# Fitting a helical minibinder to a surface of aromatic rings and charges

Exposed aromatic rings invite a nonpolar covering, while charged groups give up their water reluctantly unless offered a polar partner. This site, on a bacterial dinitrogenase iron-molybdenum cofactor biosynthesis domain-containing protein, presented both side by side to an 84-residue minibinder. All structures and binding outcomes described here were computed predictions, and none came from an assay.

Target sequence: MKIAMPIFQDRISPRFDFSPEMWIIEVEGEEVVRKETFSTLNLNPHQRMEQLTFNGVDKLICGGIDRFSARELGGRGIEVIQDVIGEAEVVLDQFVKGTLRPGCRCERRQRRRCGWKRGFLLEKK

Starting binder sequence: QNYPYKLVRNQLIFQKRVIKKLDKDSDVYKEAKKIYNEVVKEVKKGKKWDIEKLVDLFNEFDSVIEEDEKAYEIYKEVMRYDNQ

The predicted pose of the binder on its target:
Amino acid sequence: MKIAMPIFQDRISPRFDFSPEMWIIEVEGEEVVRKETFSTLNLNPHQRMEQLTFNGVDKLICGGIDRFSARELGGRGIEVIQDVIGEAEVVLDQFVKGTLRPGCRCERRQRRRCGWKRGFLLEKK
Amino acid sequence: QNYPYKLVRNQLIFQKRVIKKLDKDSDVYKEAKKIYNEVVKEVKKGKKWDIEKLVDLFNEFDSVIEEDEKAYEIYKEVMRYDNQ
Repeated sequence: MKIAMPIFQDRISPRFDFSPEMWIIEVEGEEVVRKETFSTLNLNPHQRMEQLTFNGVDKLICGGIDRFSARELGGRGIEVIQDVIGEAEVVLDQFVKGTLRPGCRCERRQRRRCGWKRGFLLEKK
Repeated sequence: QNYPYKLVRNQLIFQKRVIKKLDKDSDVYKEAKKIYNEVVKEVKKGKKWDIEKLVDLFNEFDSVIEEDEKAYEIYKEVMRYDNQ
């Protein structure tokens, strides 16, 4: 199985279309068997989707994603696990262990954009 | 070290293109324009810009557009044909 993760500074990027880097990870059972990194700095959203298709990606693990992009990826047979926040290696470990939960963790439904707003893109110390 | 300016600039260009096609008398135009102006204001801070604020504004722009059916059709049009 192959997964993709948009990355900024070793964290899940807050937006699919706003990452300078993408990880492509091949997973067998609970083991990472291959990890590749490539630049997405010069790729628009369509070109990012094309890269995922050409690499045979099965799942995208991302933070925020616009509705159009999510629907287009779904139509390509790519499952989108959105609203994920955290350090990339931690998220990857959670995924391979089956403990990563898709969806928004925001408790405030009044907000238009929950889950990704409190991204750990910048360190909170 | 801040987010690459190129990625921020591309968002500004995209938002501006969407706004140019919106009905200038609509509520969605007024809201989208407000958000765009806040993005411009933050980008003008250069290396001192707050990336979390910019991301919030980008997501707010998308949400505002996605809630208006006519505006969302324009958004999709711009996304599909503005690939270069």

Each mutant was built from, and compared with, the best design so far, called the template. Mutations were always in the binder.

## Aspartate 56 to leucine

In the binder's third helix, Asp56 rested against target Lys117. With leucine there, the binder was predicted to be about on par with the template. Leu56 only grazed target Trp116, suggesting that neither side chain contributed much. The template stayed unchanged.

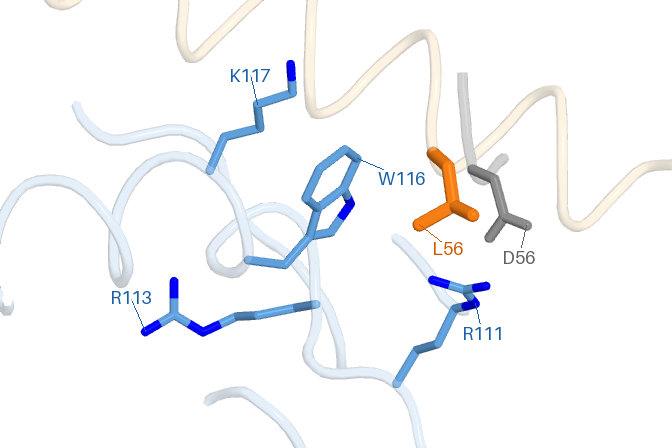
Aspartate 56 (gray) to leucine (orange), with target Arg111, Arg113, Trp116 and Lys117 in blue. Only one of the repeated predictions is pictured each time, with dashes for its possible hydrogen bonds; a bond that most other predictions lack is treated as absent in the text.

## Tyrosine 3 to glutamate, asparagine 59 to isoleucine, glutamate 67 to aspartate

Binder Tyr3, in helix 1, touched target Phe8 and Phe18 and hydrogen-bonded to Ser13 and the Phe18 backbone. In helix 3, Asn59 hydrogen-bonded to target Arg15 and touched Arg113, while Glu67 had no lasting partner. The predicted interaction suffered greatly.

Glu3 lay against target Pro20 and Leu41, Ile59 met Trp116, and Asp67 brushed Arg109. Lost hydrogen bonds plausibly mattered, although no single mutation could be blamed.

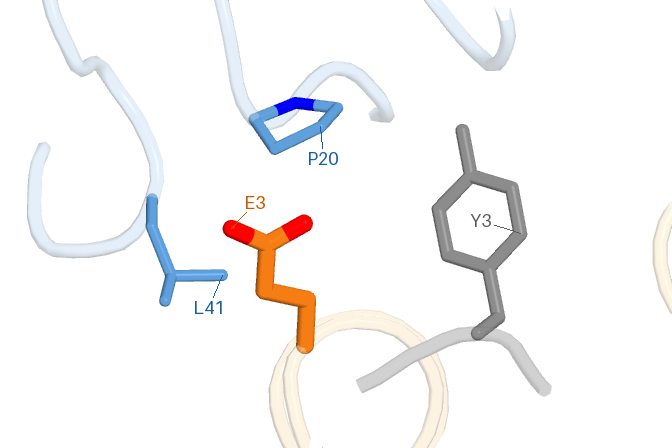
Tyrosine 3 to glutamate near target Pro20 and Leu41, with the old binder laid onto the new pose.

## Tyrosine 3 to leucine, leucine 7 to methionine, glutamate 52 to proline

Binder Tyr3 and Leu7 shared target Phe18, with Leu7 also covering Ser19, Pro20 and Leu41. Glu52, in helix 3, skimmed target Lys117, Gly119 and Leu122. Modelled engagement of the target waned.

Leu3 held no consistent contact, Met7 lost target Leu41, and Pro52 scarcely reached Trp116. Thinner packing or proline's disruption of a helix could each have contributed.

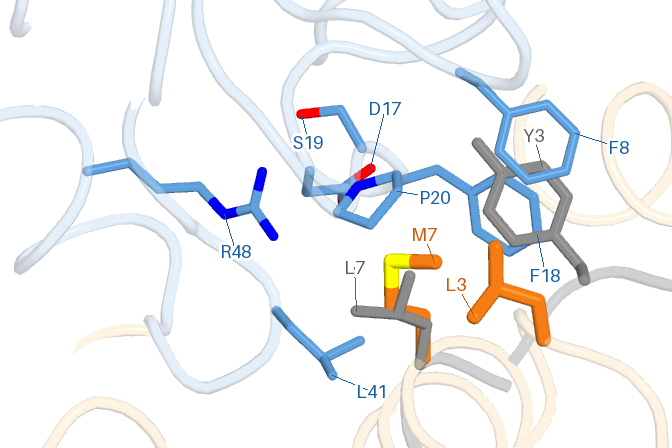
Leucine 7 to methionine and tyrosine 3 to leucine, with target Phe8, Phe18, Pro20 and Leu41.

## Asparagine 59 to glutamine

This mutation lengthened the binder side chain whose amide hydrogen-bonded to target Arg15. The predicted consequence was weaker binding. Gln59 lay against that arginine without the bond, suggesting that the amide had to sit at a particular distance from the helix.

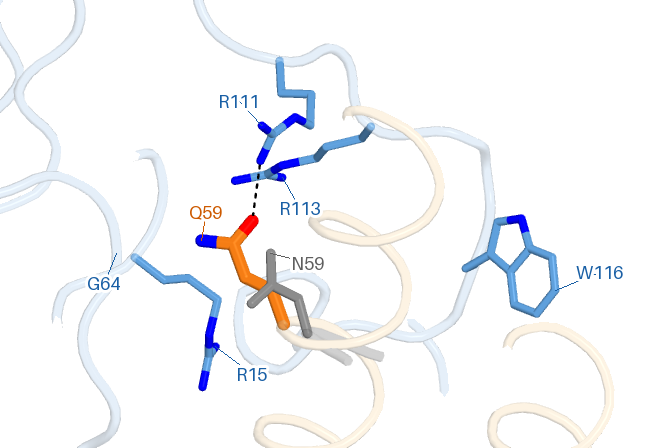
Asparagine 59 to glutamine, with target Arg15, Arg113 and Trp116.

## Aspartate 62 to histidine

Binder Asp62, further along helix 3, formed a salt bridge with target Arg15. With histidine in its place, the modelled complex weakened. His62 leaned on target Asp66 instead, and a mostly neutral ring probably could not replace the carboxylate's attraction to arginine.

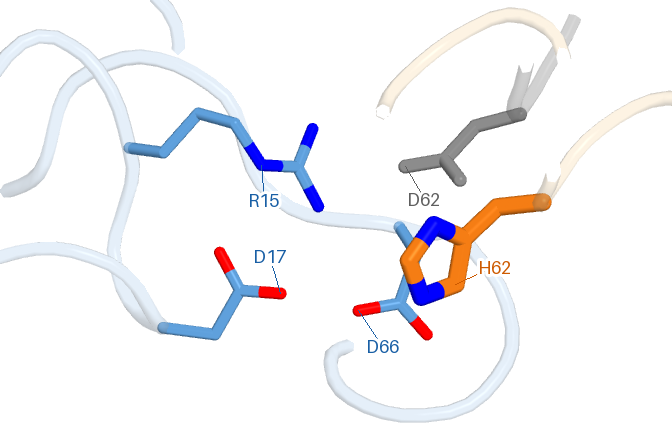
Aspartate 62 to histidine, with target Arg15, Asp17 and Asp66.

## Leucine 7 to tyrosine

Binder Leu7 nestled among target Phe18, Ser19, Pro20 and Leu41. With tyrosine there, predicted binding deteriorated.

Tyr7 hydrogen-bonded to target Arg15 and Asp17, but the pose shifted, and binder Val8 and Gln11 lost their packing against target Phe18. The new bonds apparently did not repay the disturbed fit.

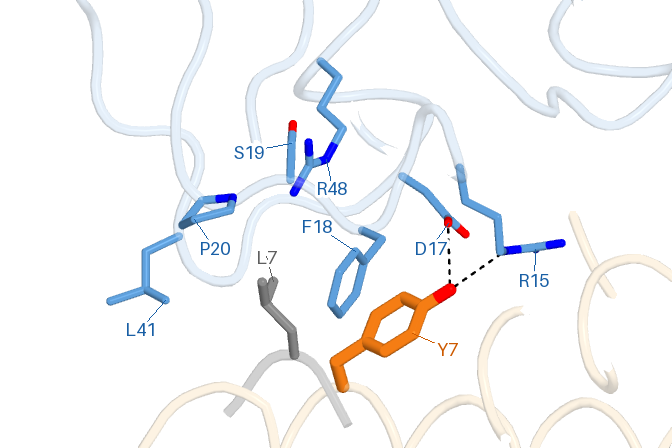
Leucine 7 to tyrosine, with target Arg15, Asp17, Phe18 and Leu41.

## Valine 64 to isoleucine, glutamate 66 to leucine, lysine 76 to asparagine

In helix 3, binder Val64 lacked a regular partner, whereas Glu66 packed and hydrogen-bonded with target Arg67. Lys76, in helix 4, touched target Phe68. The mutant was predicted to be a far poorer binder. No reliable bound arrangement emerged, so contacts could not explain the loss.

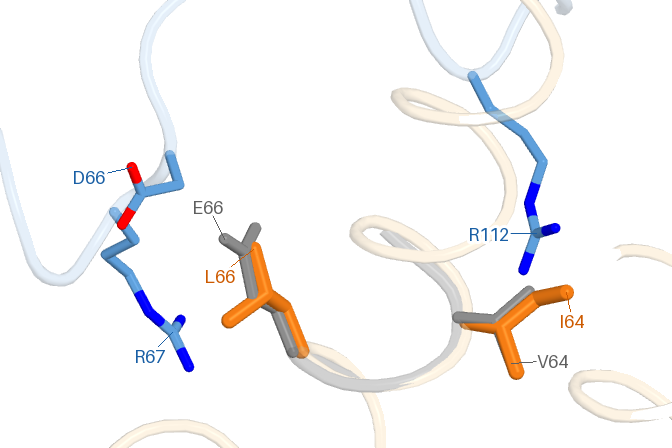
Glutamate 66 to leucine and valine 64 to isoleucine, laid onto the template's pose beside target Asp66, Arg67 and Arg112.

## Aspartate 56 to leucine, asparagine 59 to methionine, asparagine 83 to glutamate

Binder Asp56 touched target Lys117, and Asn59 bonded to target Arg15. Asn83, in the binder's tail, touched target His46 and hydrogen-bonded through its backbone to Asn44. The computed interaction suffered severely.

Leu56 and Glu83 held no stable contacts, Met59 only brushed target Arg15 and Arg111, and binder Val55 and Phe58 also came away from Arg15. Since Leu56 alone had been tolerated, the other mutations were likelier causes.

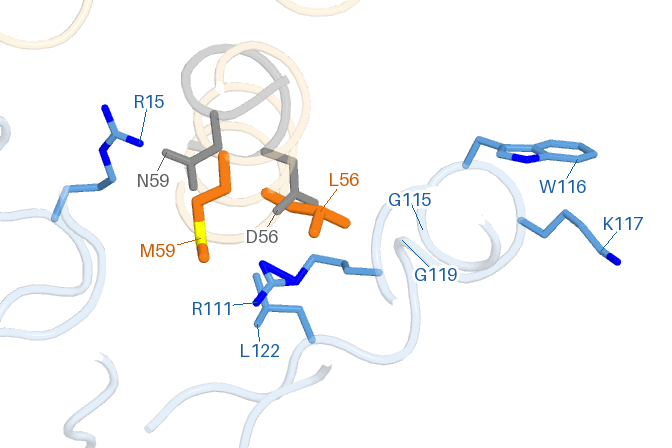
Aspartate 56 to leucine and asparagine 59 to methionine, with target Arg15, Arg111, Trp116 and Lys117.

## Proline 4 to glutamate

Binder Pro4, early in helix 1, rested on target Leu41. Predicted engagement by the glutamate mutant intensified, and it became the template.

Glu4 packed against target Phe8 and hydrogen-bonded to Gln9. Binder Tyr3 traded packing on target Phe18 for Leu41, Leu7 traded target Pro20 for Phe8, and Lys6 lost its bond to target Asn42. The added hold around Phe8 and Gln9 seemingly outweighed those losses.

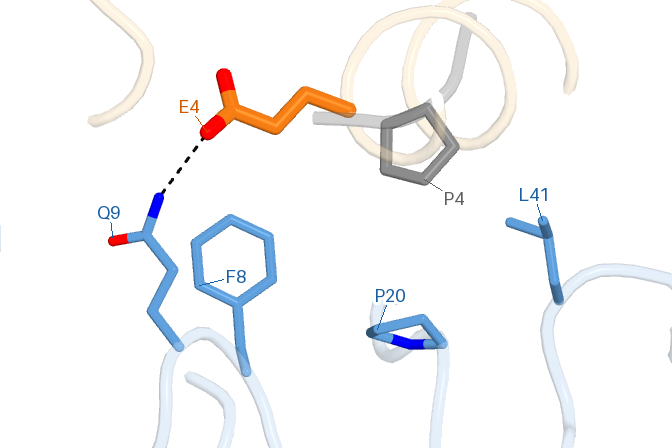
Proline 4 to glutamate, with target Phe8, Gln9, Pro20 and Leu41.

## Phenylalanine 58 to tyrosine

Binder Phe58, in helix 3, lay against target Arg15 and Phe18. Adding a hydroxyl roughly preserved predicted binding. Tyr58 kept both contacts, suggesting that the ring did the work. The mutation was not carried forward.

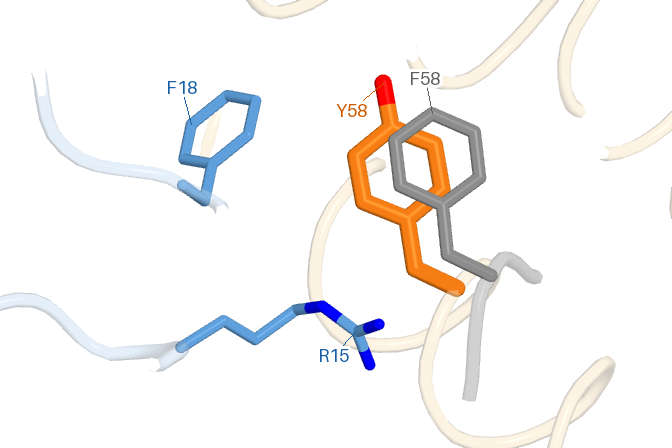
Phenylalanine 58 to tyrosine, with target Arg15 and Phe18.

## Valine 55 to proline

Binder Val55 sat among target Pro14, Arg15, Phe18 and Trp116. Owing to the proline, the modelled complex weakened sharply. The pose shifted, and Pro55 retained only Pro14 and Phe18. Lacking a backbone amide hydrogen, proline may have distorted helix 3.

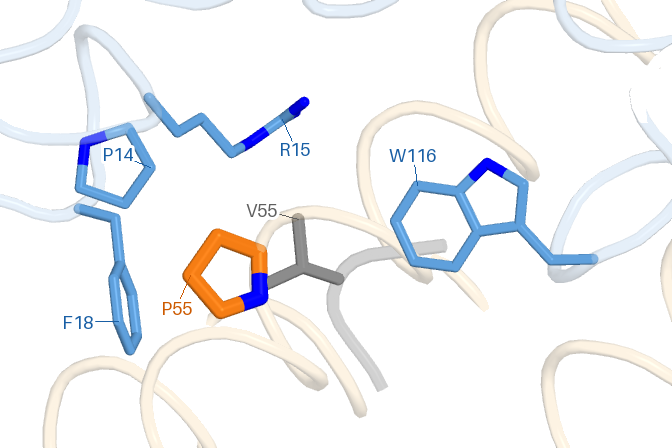
Valine 55 to proline, with target Pro14, Arg15, Phe18 and Trp116.

## Valine 55 to methionine

The same valine, tucked against target Pro14, Arg15, Phe18 and Trp116, next became methionine. Predicted binding fell below the template's.

Met55 kept those partners, but binder Glu4 lost its bond to target Gln9, even as Asp56 gained a salt bridge to target Arg118. These mixed changes gave no clear explanation, though compact valine may simply have fitted better.

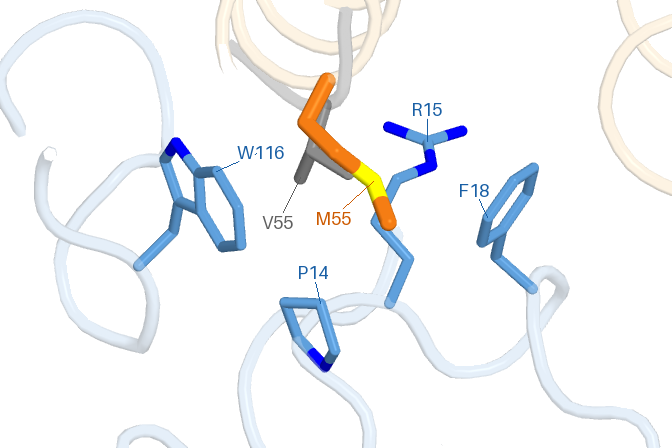
Valine 55 to methionine, with target Pro14, Arg15, Phe18 and Trp116.

## Aspartate 82 to serine

Asp82, in the binder's tail, only grazed target Asn44. The serine mutant was expected to bind about as well as the template and was not adopted. Ser82 made the same glancing contact, as might be expected at the interface's rim.

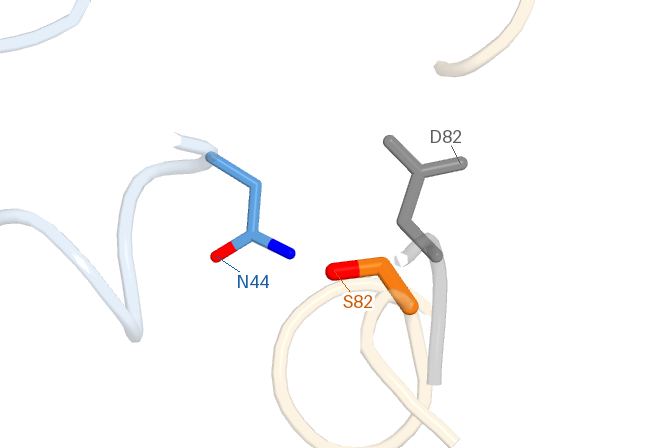
Aspartate 82 to serine, with target Asn44.

## Asparagine 59 to tyrosine, serine 63 to aspartate, methionine 79 to isoleucine

Binder Asn59 bonded to target Arg15, Ser63 skimmed target Arg112, and Met79, in helix 4, covered target Pro45 and Phe68. The predicted interaction suffered heavily.

Tyr59 hydrogen-bonded to the target backbone at Pro14 and Gly64 but merely packed against Arg15. Asp63 found no steady partner, and Ile79 kept only Phe68. The missing Arg15 bond was one plausible contributor.

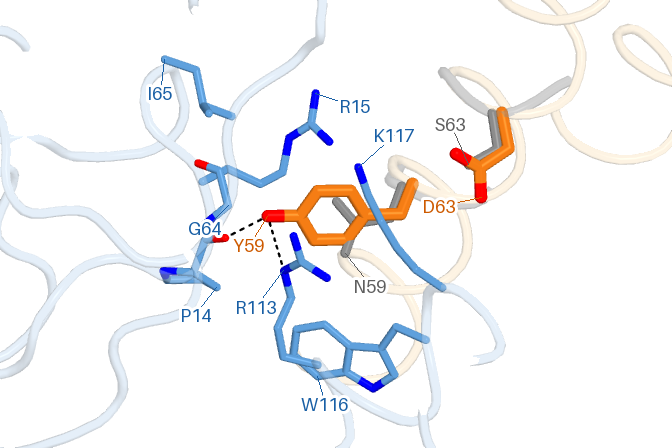
Asparagine 59 to tyrosine and serine 63 to aspartate, with target Pro14, Arg15, Gly64 and Trp116.

## Glutamate 60 to aspartate

Binder Glu60, in helix 3, had initially paired with target Arg112 but had no persistent contact in this template. Modelled engagement was essentially unchanged. Asp60 also lacked a partner, which probably made the shortening harmless. The template was retained.

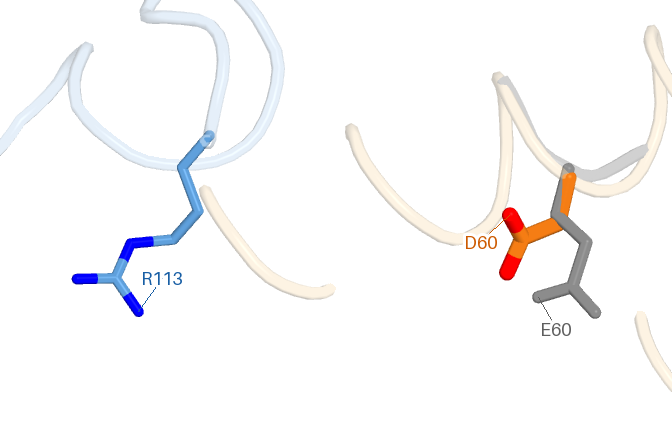
Glutamate 60 to aspartate, with target Arg113.

## Tyrosine 75 to phenylalanine, methionine 79 to isoleucine, arginine 80 to leucine

In helix 4, binder Tyr75 touched target Asp66, Met79 covered target Pro45 and Phe68, and Arg80 also met Phe68. Together, the mutations strengthened predicted binding, and all three entered the template.

Phe75 kept Asp66 and Ile79 kept Phe68, while Leu80 packed against target His46 and Phe68 and hydrogen-bonded through its backbone to His46. A less polar face probably suited these rings, although no mutation was tested alone.

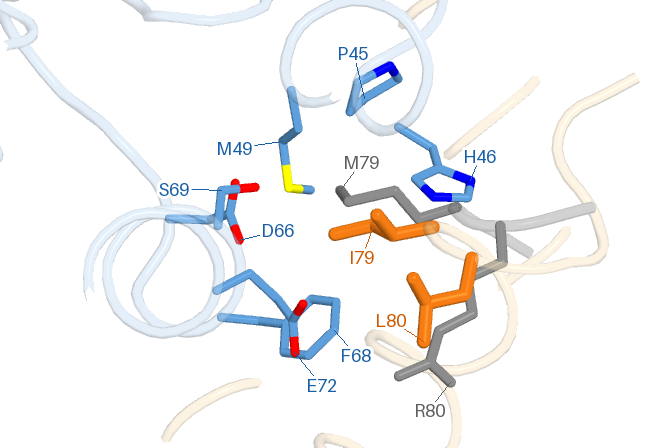
Methionine 79 to isoleucine and arginine 80 to leucine, with target Pro45, His46 and Phe68.

## Asparagine 59 to tyrosine

Binder Asn59, still bonded to target Arg15, now changed to tyrosine by itself. As a result, the computed complex weakened.

Tyr59 again bonded to the target backbone at Pro14 and Gly64 and packed broadly, while binder Asn83 lost its bond to target Asn44. The extra contacts apparently could not replace the hydrogen bond to Arg15.

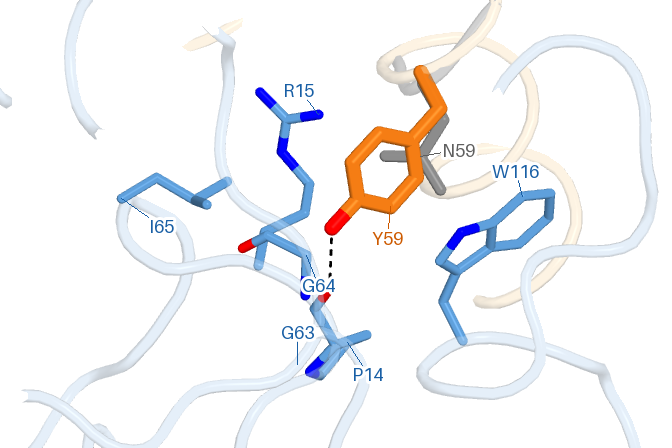
Asparagine 59 to tyrosine, with target Pro14, Arg15, Gly64 and Trp116.

## Lysine 6 to isoleucine, glutamate 52 to serine, asparagine 59 to tyrosine

Binder Lys6 rested on target Leu41 and Glu52 on target Leu121, while Asn59 held target Arg15. Predicted binding deteriorated relative to the template.

Ile6 and Ser52 kept their predecessors' partners. Tyr59 once more exchanged the Arg15 bond for bonds to the target backbone, and its performance alone made it the likeliest cause.

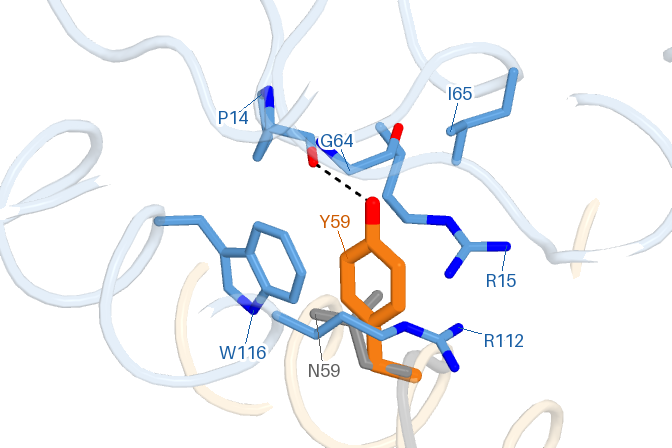
Asparagine 59 to tyrosine, with target Pro14, Arg15, Gly64 and Arg112.

## Phenylalanine 58 to lysine, glutamate 60 to glutamine, tyrosine 72 to valine

Binder Phe58 covered target Arg15 and Phe18, and Glu60 brushed target Arg108 and Arg112. Tyr72, in helix 4, packed against target Arg67 and Phe68 and bonded to the latter's backbone. The mutant was predicted to be a much poorer binder.

Lys58 formed a salt bridge with target Asp17 but left Phe18 and brought positive charge beside Arg15. Gln60 and Val72 made no lasting contacts. Repulsion and lost aromatic packing may both have hurt.

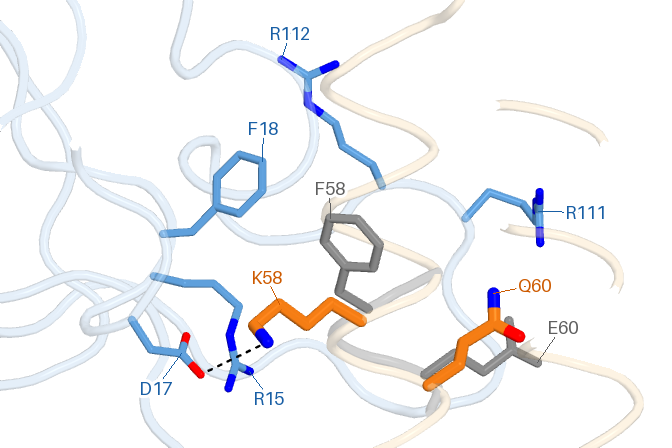
Phenylalanine 58 to lysine and glutamate 60 to glutamine, with target Arg15, Asp17, Phe18 and Arg112.

## The resulting design and the target's preferences

The best design carried proline 4 to glutamate, tyrosine 75 to phenylalanine, methionine 79 to isoleucine and arginine 80 to leucine. It was predicted to bind far better than the start, with a confidently modelled interface.

Final binder sequence: QNYEYKLVRNQLIFQKRVIKKLDKDSDVYKEAKKIYNEVVKEVKKGKKWDIEKLVDLFNEFDSVIEEDEKAYEIFKEVILYDNQ

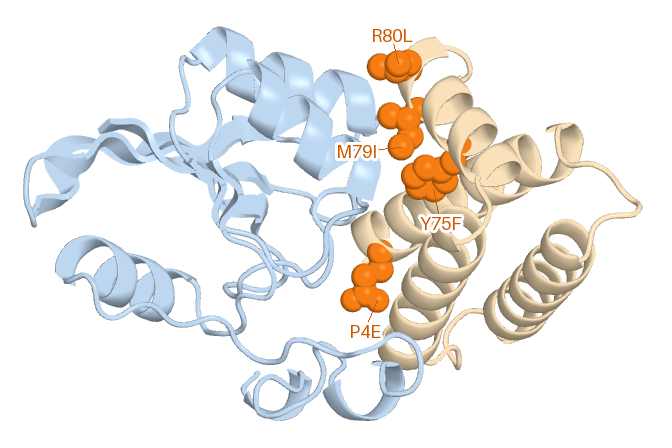
The final complex, with the target pale blue, the binder pale orange and the mutated side chains as orange spheres.

The predictions favored precise polar partners for target Arg15: asparagine at binder position 59 and a carboxylate at 62. Around target Phe18 they favored leucine at 7, compact valine at 55 and an aromatic ring at 58, with binder Glu4 reaching target Phe8 and Gln9. Along helix 4 they favored nonpolar Phe75, Ile79 and Leu80 as a set, while binder Glu66 held target Arg67 and Tyr72 spanned Arg67 and Phe68.

Binder positions 56, 60 and 82 tolerated the single changes tried. The predictions disfavored proline or methionine at 55, tyrosine at 7 and, less certainly, positive charge at 58. Most consistently, they disfavored giving up a bond to target Arg15, even in exchange for broader contact nearby.